Designing an antibody against a Persephonella phage-related protein

The target is a phage-related protein from Persephonella, possibly a single domain of it: MAEILVLTDDKVYRLYILDSVVKDIDKLKDKRSIKSIKIGIGRLAERIPNKPEQWESIKGCENLFELKIKPYRLACYVKGMDILILHIWRVQKNMSKQKRVDIEKACRIAKEVKDEFEKLVRGI

The starting antibody Fv, with its heavy chain (HC) and light chain (LC) each numbered sequentially, is: VH: EVQLQQSGPELVKPGASVKISCKASGYTFTYFYINWMKQSPEKSLEWIGEIYAGNGVTTDNQKFKAKATLTVDKSSSTAYMQLKSLTSEDSAVYYCARGTGYYWGQGTSVTVSS VL: DIVLTQSPASLAVSLGQRATISCRASESVKGALSAYLQWYQQKPGQPPKVLIYAADILESGVPARFSGSGSGTDFSLNIHPVEEDDIAMYFCQQNVNRRITFGGGTKLEIK

Predicted starting complex, target first:
């Protein structure tokens, strides 16, 4: 099972990430993209975006949202002020089937880690 | 917006104790850590310790464990640091900060003179 | 504890020129996604103010003439172009495992 790591707990939102997502980000070879992802995560710690082109609920998956950092998407499980980043994928042109697969994977991961995550944030 | 208001300057004799307050406003106090720092006259900064305002659990720098005691009062959104058995080496400006230092109090000058 | 060594201790730079401040850590400050390294500016009579977090990410509201770089143990703060408002002390800070230490500070002056 993937390990839940703390990213930041000293801004508005407390952010967490699965170690599998950290590994996926480290495998990106484009340093500009990696920096954009880090900036977007840093902004999420200050404020949840209020525009659907930046932040959107994932239908069919309770408390799961999509943070949009073009061309990437980050699945975020939200419980109050605590946000877990649990999946990352690249959006490819004309590949709506791939988006559905990644959304279904994010939902499955969320169900698998929900209880552990909620126990962790309850102790804070 | 976010503010940390510290208590005023202290001029005290060796051996005394002081209790510095840090009143938080503009955010949910119990969701964040409060860190305390000492800044010597030579400008060096040292971390004293942290306290989670939600449950009062502390993590201390071993150097300050016998010197400083950290507490919180949730009902008044106030963190406290008590410094005991003061010596001239304790003369400094003391800061509270939310988290690792995104918001700081204005500082509290403590002067220990014989 | 992780020791942060800043250099230089004092720096005089002409207006419009570049100032570079170094911070070296005694061991890696790499975190899960980013380095746990912050840069602060402190003007006389004021508390420190964060400029850079995660080694190279500019804090909101901080002018773009400030930038950070580095990884692992070696980090730099860059100011270009230097303006009169930049006269201050500058500190690096690490917070690995929530245990904070600071560099010794660098005083920036305009010559």
């Amino acid at each position: 099972m993937a390990e839940i790591l703390v990213l930041t707990d000293d801004k508005v939102y407390r952010l967490y990430i699965l170690d599998s997502v950290v590994k996926d980000i480290d495998k990106l070879k484009d340093k500009r993209s990696i920096k954009s992802i880090k900036i977007g995560i840093g902004r999420l710690a200050e404020r949840i975006p209020n525009k659907p082109e930046q932040w959107e609920s994932i239908k069919g998956c309770e408390n799961l949202f999509e943070l949009k950092i073009k061309p990437y998407r980050l699945a975020c499980y939200v419980k109050g002020m605590d946000i877990l980043i649990l999946h990352i994928w690249r959006v490819q042109k004309n590949m709506s089937k791939q988006k559905r697969v990644d959304i279904e994977k994010a939902c499955r991961i969320a169900k698998e880690v929900k209880d552990e995550f909620e126990k962790l944030v309850r102790g804070i | 917006e976010v503010q940390l208001q510290q208590s005023g300057p202290e001029l005290v004799k060796p051996g005394a104790s002081v209790k510095i307050s840090c009143k938080a406003s503009g955010y949910t106090f119990t969701y964040f850590y409060i860190n305390w720092m000492k800044q010597s006259p030579e400008k060096s900064l040292e971390w004293i310790g942290e306290i989670y305002a939600g449950n009062g659990v502390t993590t201390d720098n071993q150097k300050f464990k016998a010197k400083a005691t950290l507490t919180v009062d949730k009902s008044s959104s106030t963190a406290y640091m008590q410094l005991k058995s003061l010596t001239s080496e304790d003369s400094a400006v003391y800061y509270c900060a939310r988290g690792t230092g995104y918001y700081w109090g204005q500082g509290t000058s403590v002067t220990v003179s014989s | 504890d992780i020791v942060l060594t800043q250099s230089p201790a004092s720096l005089a730079v002409s207006l419009g020129q570049r100032a570079t401040i170094s911070c070296r850590a005694s061991e890696s400050v790499k975190g899960a996604l980013s380095a746990y390294l912050q840069w602060y500016q402190q003007k006389p009579g004021q508390p420190p103010k964060v400029l850079i977090y995660a080694a190279d990410i500019l804090e909101s509201g901080v002018p773009a003439r400030f930038s950070g770089s580095g990884s692992g143990t070696d980090f730099s703060l860059n100011i270009h172009p230097v303006e009169e408002d930049d006269i201050a002390m500058y500190f690096c800070q690490q917070n690995v495992n929530r245990r904070i230490t600071f560099g010794g500070g660098t005083k920036l002056e305009i010559k």

All structures and binding changes here are computational predictions, not experimental observations.

True or false: HC F32Y would boost the antibody's predicted affinity for the target. False; predicted affinity goes down. HC F32, in CDR-H1, rests against target K11 and V12. Tyrosine adds only a hydroxyl to that ring, yet the variant cannot be placed reliably on the target, so there are no new contacts to explain the loss. The starting design remains the template, the best design so far, on which each step builds.

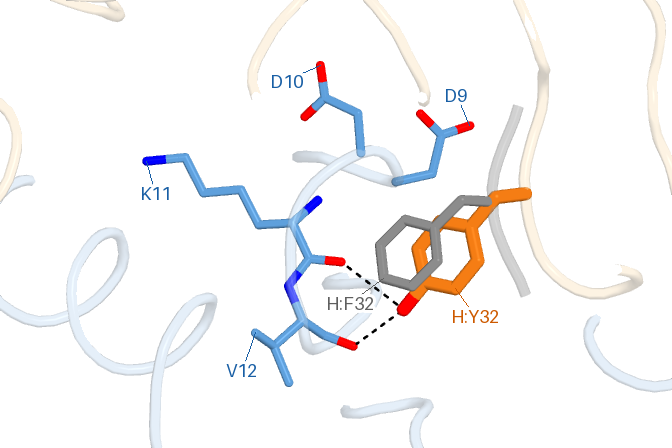
HC F32Y near target D9, D10, K11 and V12, with the old side chain gray, the new one orange and target residues blue. Here and below, any dashes link polar atoms that lie close in one sampled model; some don't hold up in repeat predictions, and the text doesn't count them.

Might the HC R98W + LC L33W variant be expected to bind the target more poorly? Yes, much poorer binding is expected. HC R98, in CDR-H3, only grazes target D10, K11 and V12, while LC L33, in CDR-L1, nestles against target L7, I25 and K38. With a bulky tryptophan at each site, no dependable binding arrangement emerges. This step alone cannot divide the blame, and both substitutions are dropped.

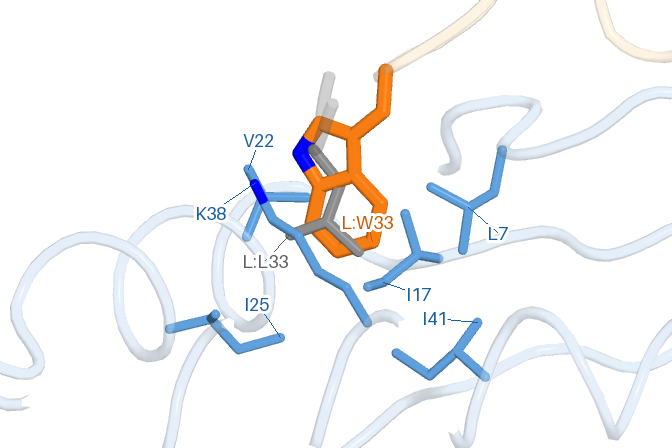
LC L33W among target L7, V22, I25, K38 and I41.

So if I introduce HC R98S alone, does predicted binding go down? Yes, it drops sharply. Serine gives up the arginine's light touch on target D10, K11 and V12, and the modelled complex becomes uncertain. So slight a contact hardly accounts for the loss. The arginine may help shape CDR-H3, or its positive charge may suit the acidic target D9 and D10. It stays in the template.

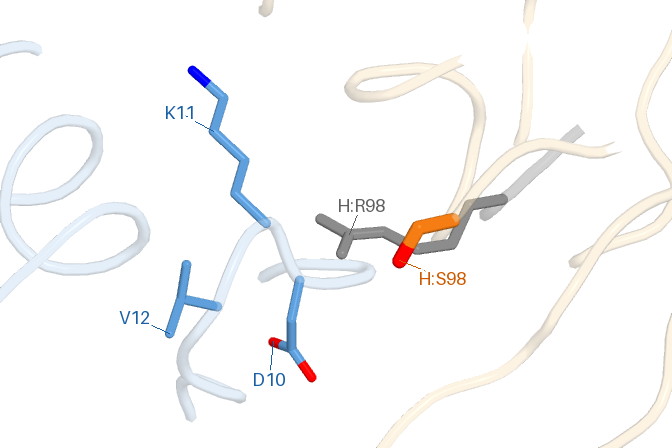
HC R98S beside target D10, K11 and V12.

Would HC Y33E + HC G99F be considered an affinity-maturing change? No, it is predicted to erode affinity severely. HC Y33, in CDR-H1, lies against target D9, and HC G99, in CDR-H3, just brushes target D10. The variant has no trustworthy placement. Glutamate could repel the target's aspartates, and phenylalanine could crowd a spot that holds no side chain, but the effects are not separated here. Neither is kept.

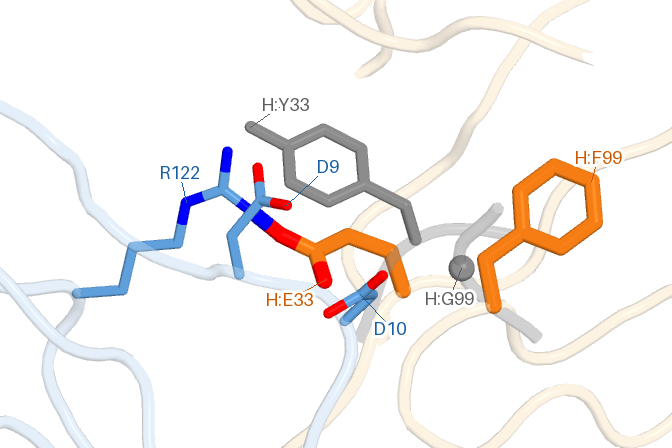
HC Y33E + HC G99F with target D9, D10 and R122.

True or false: HC G99Y would boost the antibody's predicted affinity. False; predicted affinity falls a long way. The glycine next to target D10 is now the only residue changed, and again the antibody finds no convincing fit. Both aromatic rings tried here accompany large losses, which suggests that the loop needs glycine's small size or its backbone freedom. The template is unchanged.

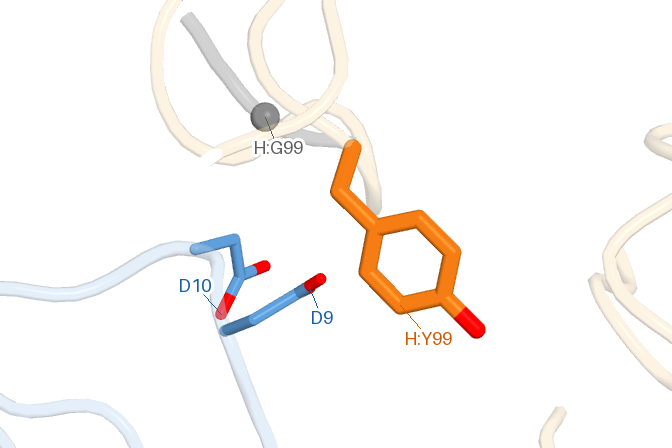
HC G99Y beside target D9 and D10.

Might the LC L33W variant be expected to bind more poorly with HC R98 left intact? Yes, far poorer binding is expected. Leucine fits against target L7, I25 and K38, whereas tryptophan leaves the complex unresolved. The patch is largely hydrophobic, but the indole is probably too big or the wrong shape for it. This substitution is damaging even without its earlier partner, and leucine stays.

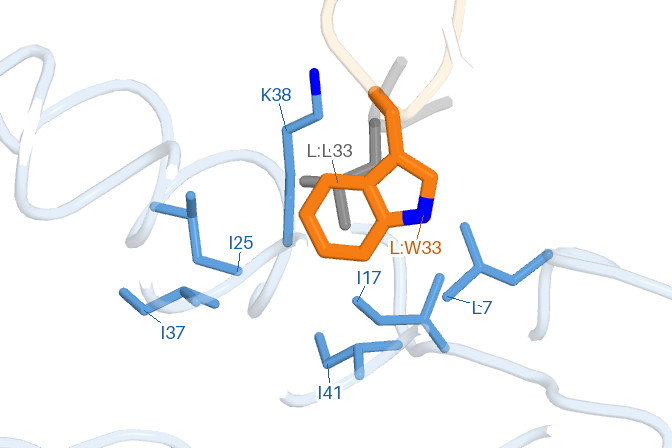
LC L33W among target L7, I25, I37, K38 and I41.

So if I introduce HC Y52R + LC E59Q, does predicted binding go down? No, it goes up substantially. In CDR-H2, HC Y52 leans on target I124, while the arginine only skims target G123 and I124. In CDR-L2, LC E59 forms a salt bridge with target K11 but also sits near the like charge of target E46. Neutral glutamine touches both lightly, giving up the salt bridge and presumably relieving the repulsion.

Elsewhere, HC R98 gains a hydrogen bond to the target D10 backbone, and target K38 gains a hydrogen bond with the LC A54 backbone and a salt bridge with LC D56. HC F32 loses its packing on target K11, as does LC A32 on target L5. The benefit may come from this wider resettling, and neither substitution can claim it alone. The pair enters the template.

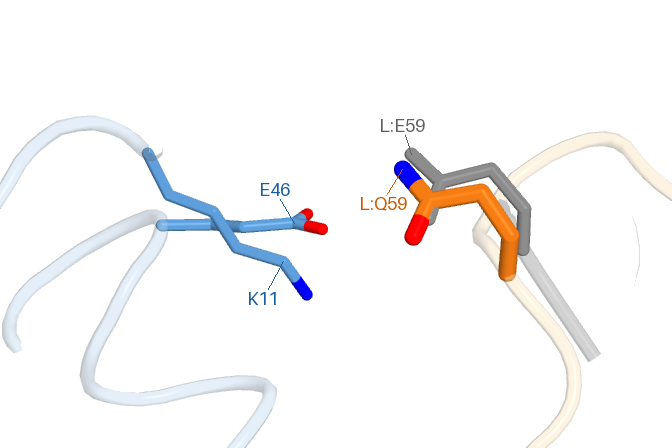
LC E59Q with target K11 and E46.

Would HC F32T + LC D56N be considered an affinity-maturing change? No, modelled affinity erodes badly. HC F32 now lies against target D9 and D10, but the smaller threonine scarcely reaches target D9 and R14. LC D56, in CDR-L2, has a backbone hydrogen bond to target K35 and the salt bridge to target K38; uncharged asparagine keeps only a faint contact with K35. The LC A54 bond to target K38 also goes, and HC R52 comes near the like charge of target R14. Lost ring packing and lost charge pairing could both contribute, and the pair is discarded.

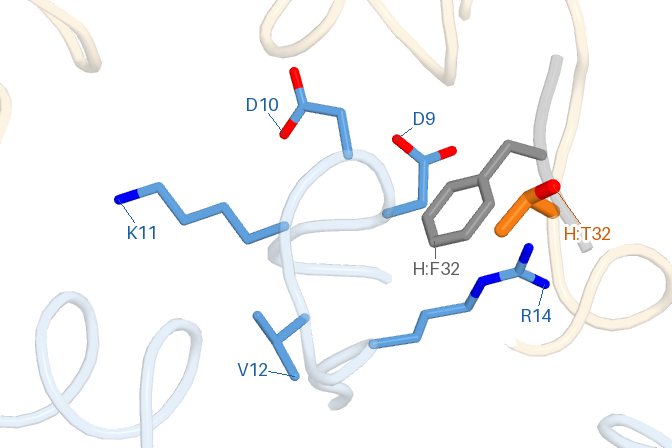
HC F32T near target D9, D10, K11, V12 and R14.

True or false: HC F32Y would boost predicted affinity on the current template. False; predicted affinity stays about level. Where phenylalanine contacts target D9 and D10, tyrosine contacts target D9 and R14 and hydrogen-bonds to the backbone of target K11 and V12. The new bonds may merely repay the cost of taking a hydroxyl out of water. The same substitution hurt the starting design, so its effect evidently depends on its surroundings. Phenylalanine is retained.

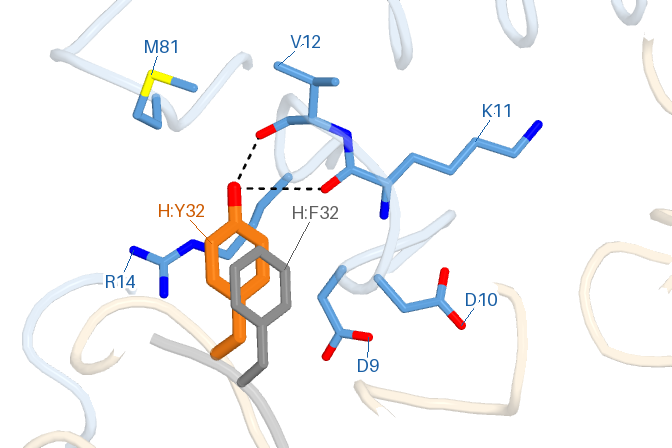
HC F32Y with target D9, D10, K11, V12, R14 and M81.

Might the LC A35W variant be expected to bind more poorly? No; it should bind better. This CDR-L1 alanine hardly reaches target L7. Tryptophan fits against target L7, K38, I41 and G42 and hydrogen-bonds to the L7 backbone. HC Y33 also regains its packing on target D9, and LC L33 picks up target V22. The indole seems to fill vacant space between a target strand and helix, offering both a broad nonpolar face and a hydrogen-bond donor. LC A35W joins the template.

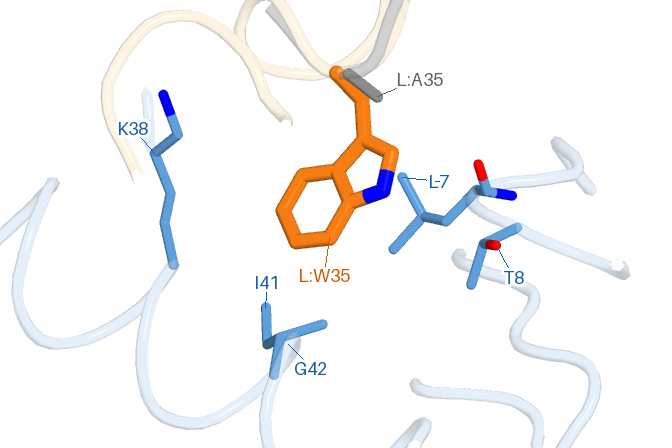
LC A35W among target L7, T8, K38, I41 and G42.

So if I introduce HC F32W + HC R98D, does predicted binding go down? Yes, it drops steeply. HC F32's packing on target D9 and D10 gives way to a glancing contact with target M81. HC R98 hydrogen-bonds to the backbone of target D10 and K11, but aspartate only grazes D10 and brings negative charge to an acidic loop.

The antibody shifts on the target. HC Y27 meets target V12 and HC Y33 moves from target D9 to R14, while the backbone hydrogen bonds from HC Y31 to target R14 and from HC T100 to target D10 disappear. The tryptophan's share is unknown, but every variant lacking HC R98 has fared badly. The template stands.

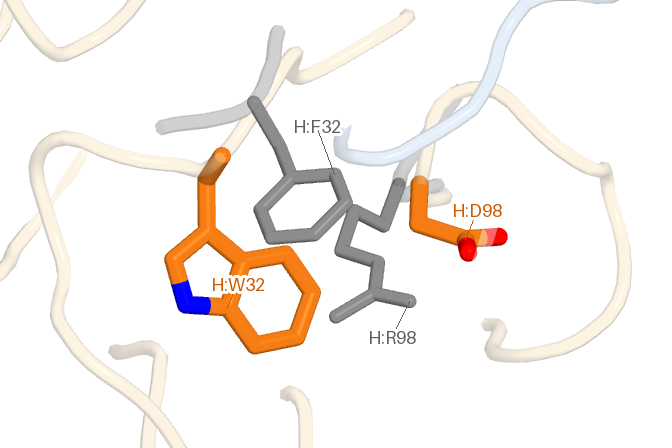
HC F32W + HC R98D, with the old binder laid onto the new pose and no target residue close enough to draw.

Would HC Y31V + LC Y53A be considered an affinity-maturing change? No, computed affinity erodes greatly. At HC 31, in CDR-H1, valine preserves the backbone hydrogen bond to target R14 but loses the tyrosine's packing on target M81. LC Y53, a framework residue, covers target G42, and alanine makes no lasting contact. LC W35 also lets go of target G42, and hydrogen bonds from HC R98 to target K11 and from LC D56 to target K35 vanish, although the LC A32 backbone gains one to target D26. Either ring, or both, may be needed to seat the antibody, and both are kept.

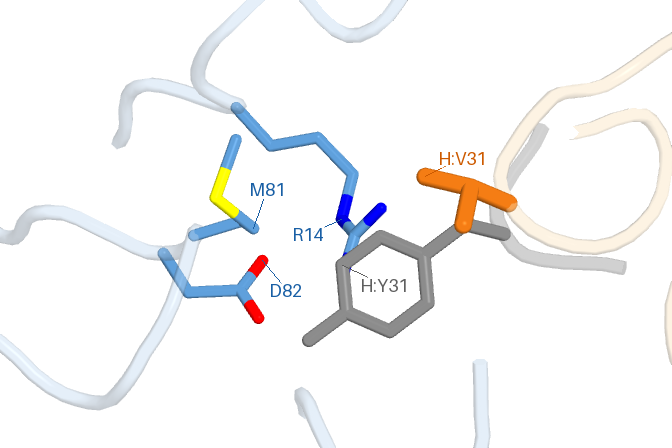
HC Y31V near target R14, M81 and D82.

True or false: HC R52Y, restoring the original residue, would boost predicted affinity. False; predicted affinity falls heavily. Arginine is only just in touch with target I124, whereas tyrosine packs against it and hydrogen-bonds to its backbone. The contacts look richer, so they do not explain the result. Arginine might offer a longer-range attraction to nearby acidic groups, such as the target's C-terminus. This step isolates its value on this template, and HC R52 stays.

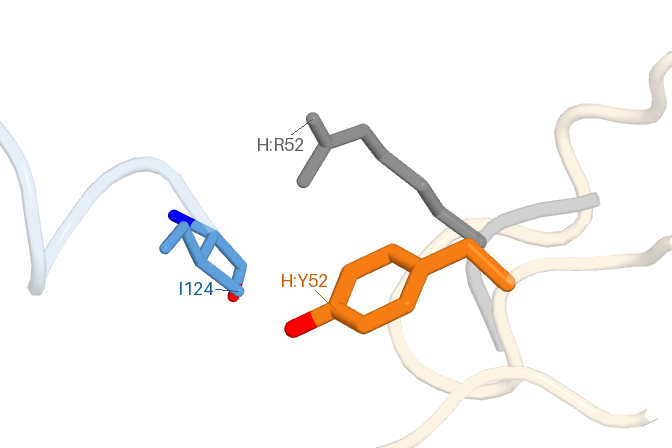
HC R52Y beside target I124.

Might the LC I57E variant be expected to bind more poorly? Yes, much poorer binding is expected. LC I57, in CDR-L2, lies along a target helix at K35, K38 and I39. With glutamate, no reliable complex is found. The lysines might seem to invite an acid, but isoleucine probably uses their nonpolar stems together with target I39, a surface poorly suited to a carboxylate. Isoleucine remains.

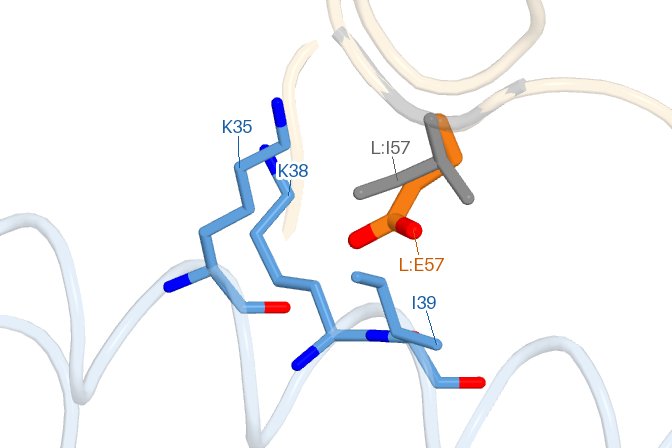
LC I57E, with the variant laid onto the earlier design's pose, beside target K35, K38 and I39.

So if I introduce LC Y53G + LC D56G, does predicted binding go down? Yes, it drops by a wide margin. Neither glycine holds on to the target, so LC Y53's cover of target G42 is lost along with LC D56's grip on target K35 and K38. The antibody slides, bringing LC W35 to target V22, I25 and D26. LC L33 leaves target V22, and the hydrogen bonds from HC R98 to target K11 and from HC T100 to target D10 break. The original residues probably help fix the orientation, though neither is tested alone, and the template keeps them.

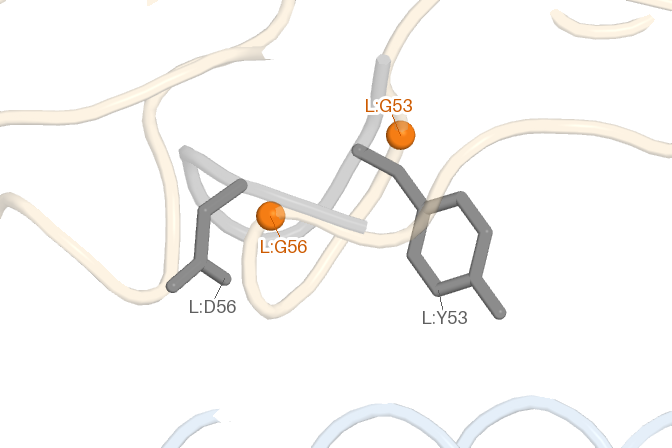
LC Y53G + LC D56G, with the old binder laid onto the new pose and no target residue close enough to draw.

Would LC G31K be considered an affinity-maturing change? Yes, it is predicted to mature affinity. The CDR-L1 glycine has no stable target contact, and lysine only brushes target L5, too little to explain the gain. The larger changes lie in the HC. HC F32 trades target D10 for R14, HC Y33 releases target D9, and backbone hydrogen bonding to target D10 passes from HC T100 to HC G101 and Y102. Replacing a flexible glycine may steady CDR-L1 and indirectly adjust the fit. The substitution is carried forward.

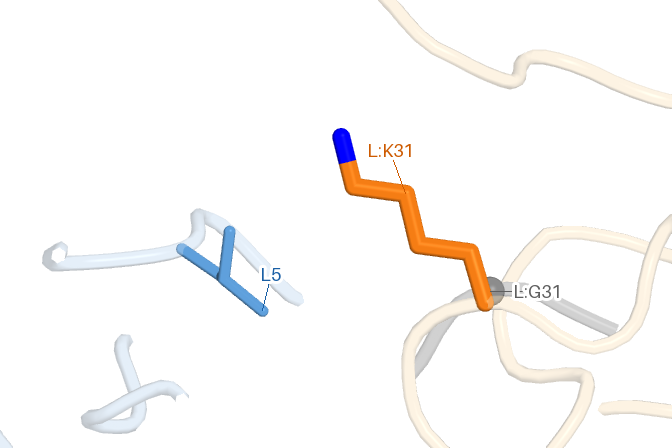
LC G31K beside target L5.

The best design overall carries HC Y52R + LC G31K + LC A35W + LC E59Q. It has a confidently modelled interface and is predicted to bind far better than the starting antibody: VH: EVQLQQSGPELVKPGASVKISCKASGYTFTYFYINWMKQSPEKSLEWIGEIRAGNGVTTDNQKFKAKATLTVDKSSSTAYMQLKSLTSEDSAVYYCARGTGYYWGQGTSVTVSS VL: DIVLTQSPASLAVSLGQRATISCRASESVKKALSWYLQWYQQKPGQPPKVLIYAADILQSGVPARFSGSGSGTDFSLNIHPVEEDDIAMYFCQQNVNRRITFGGGTKLEIK

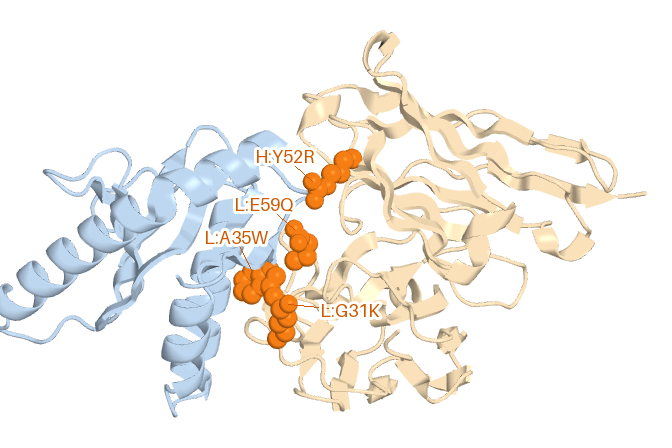
The whole final complex, with the target pale blue, the binder pale orange and side chains that differ from the start as orange spheres.

At the target's D9 to K11 loop, the predictions favor hydrogen bonding from an intact CDR-H3. HC R98 binds the backbone of target D10 and K11, HC T100 binds target D9, and HC G101 and Y102 bind target D10. LC R98, in CDR-L3, adds a salt bridge to target D9. Nearby, aromatic HC Y31 and F32 cover target R14 and M81. Arginine is preferred over tyrosine at HC 52 despite its sparse contacts.

Along the target's K35 to E46 helix and the neighboring strand, the predictions favor nonpolar side chains matched to the available room: leucine at LC 33, tryptophan at LC 35, tyrosine at LC 53 and isoleucine at LC 57. LC Y36 adds packing and a hydrogen bond at target V6, and acidic LC D56 pairs with target K38. Neutral LC Q59 hydrogen-bonds to both target K11 and E46, though its benefit is never isolated. Lysine is favored over glycine at LC 31, probably for indirect reasons.

The predictions argue against replacing HC R98, putting a ring at HC 99, enlarging LC 33 to tryptophan or placing an acid at LC 57. With less certainty, because these changes come only in pairs, they also discourage trimming HC Y31, HC F32 or LC Y53, making HC 33 acidic, and removing the charge of LC D56.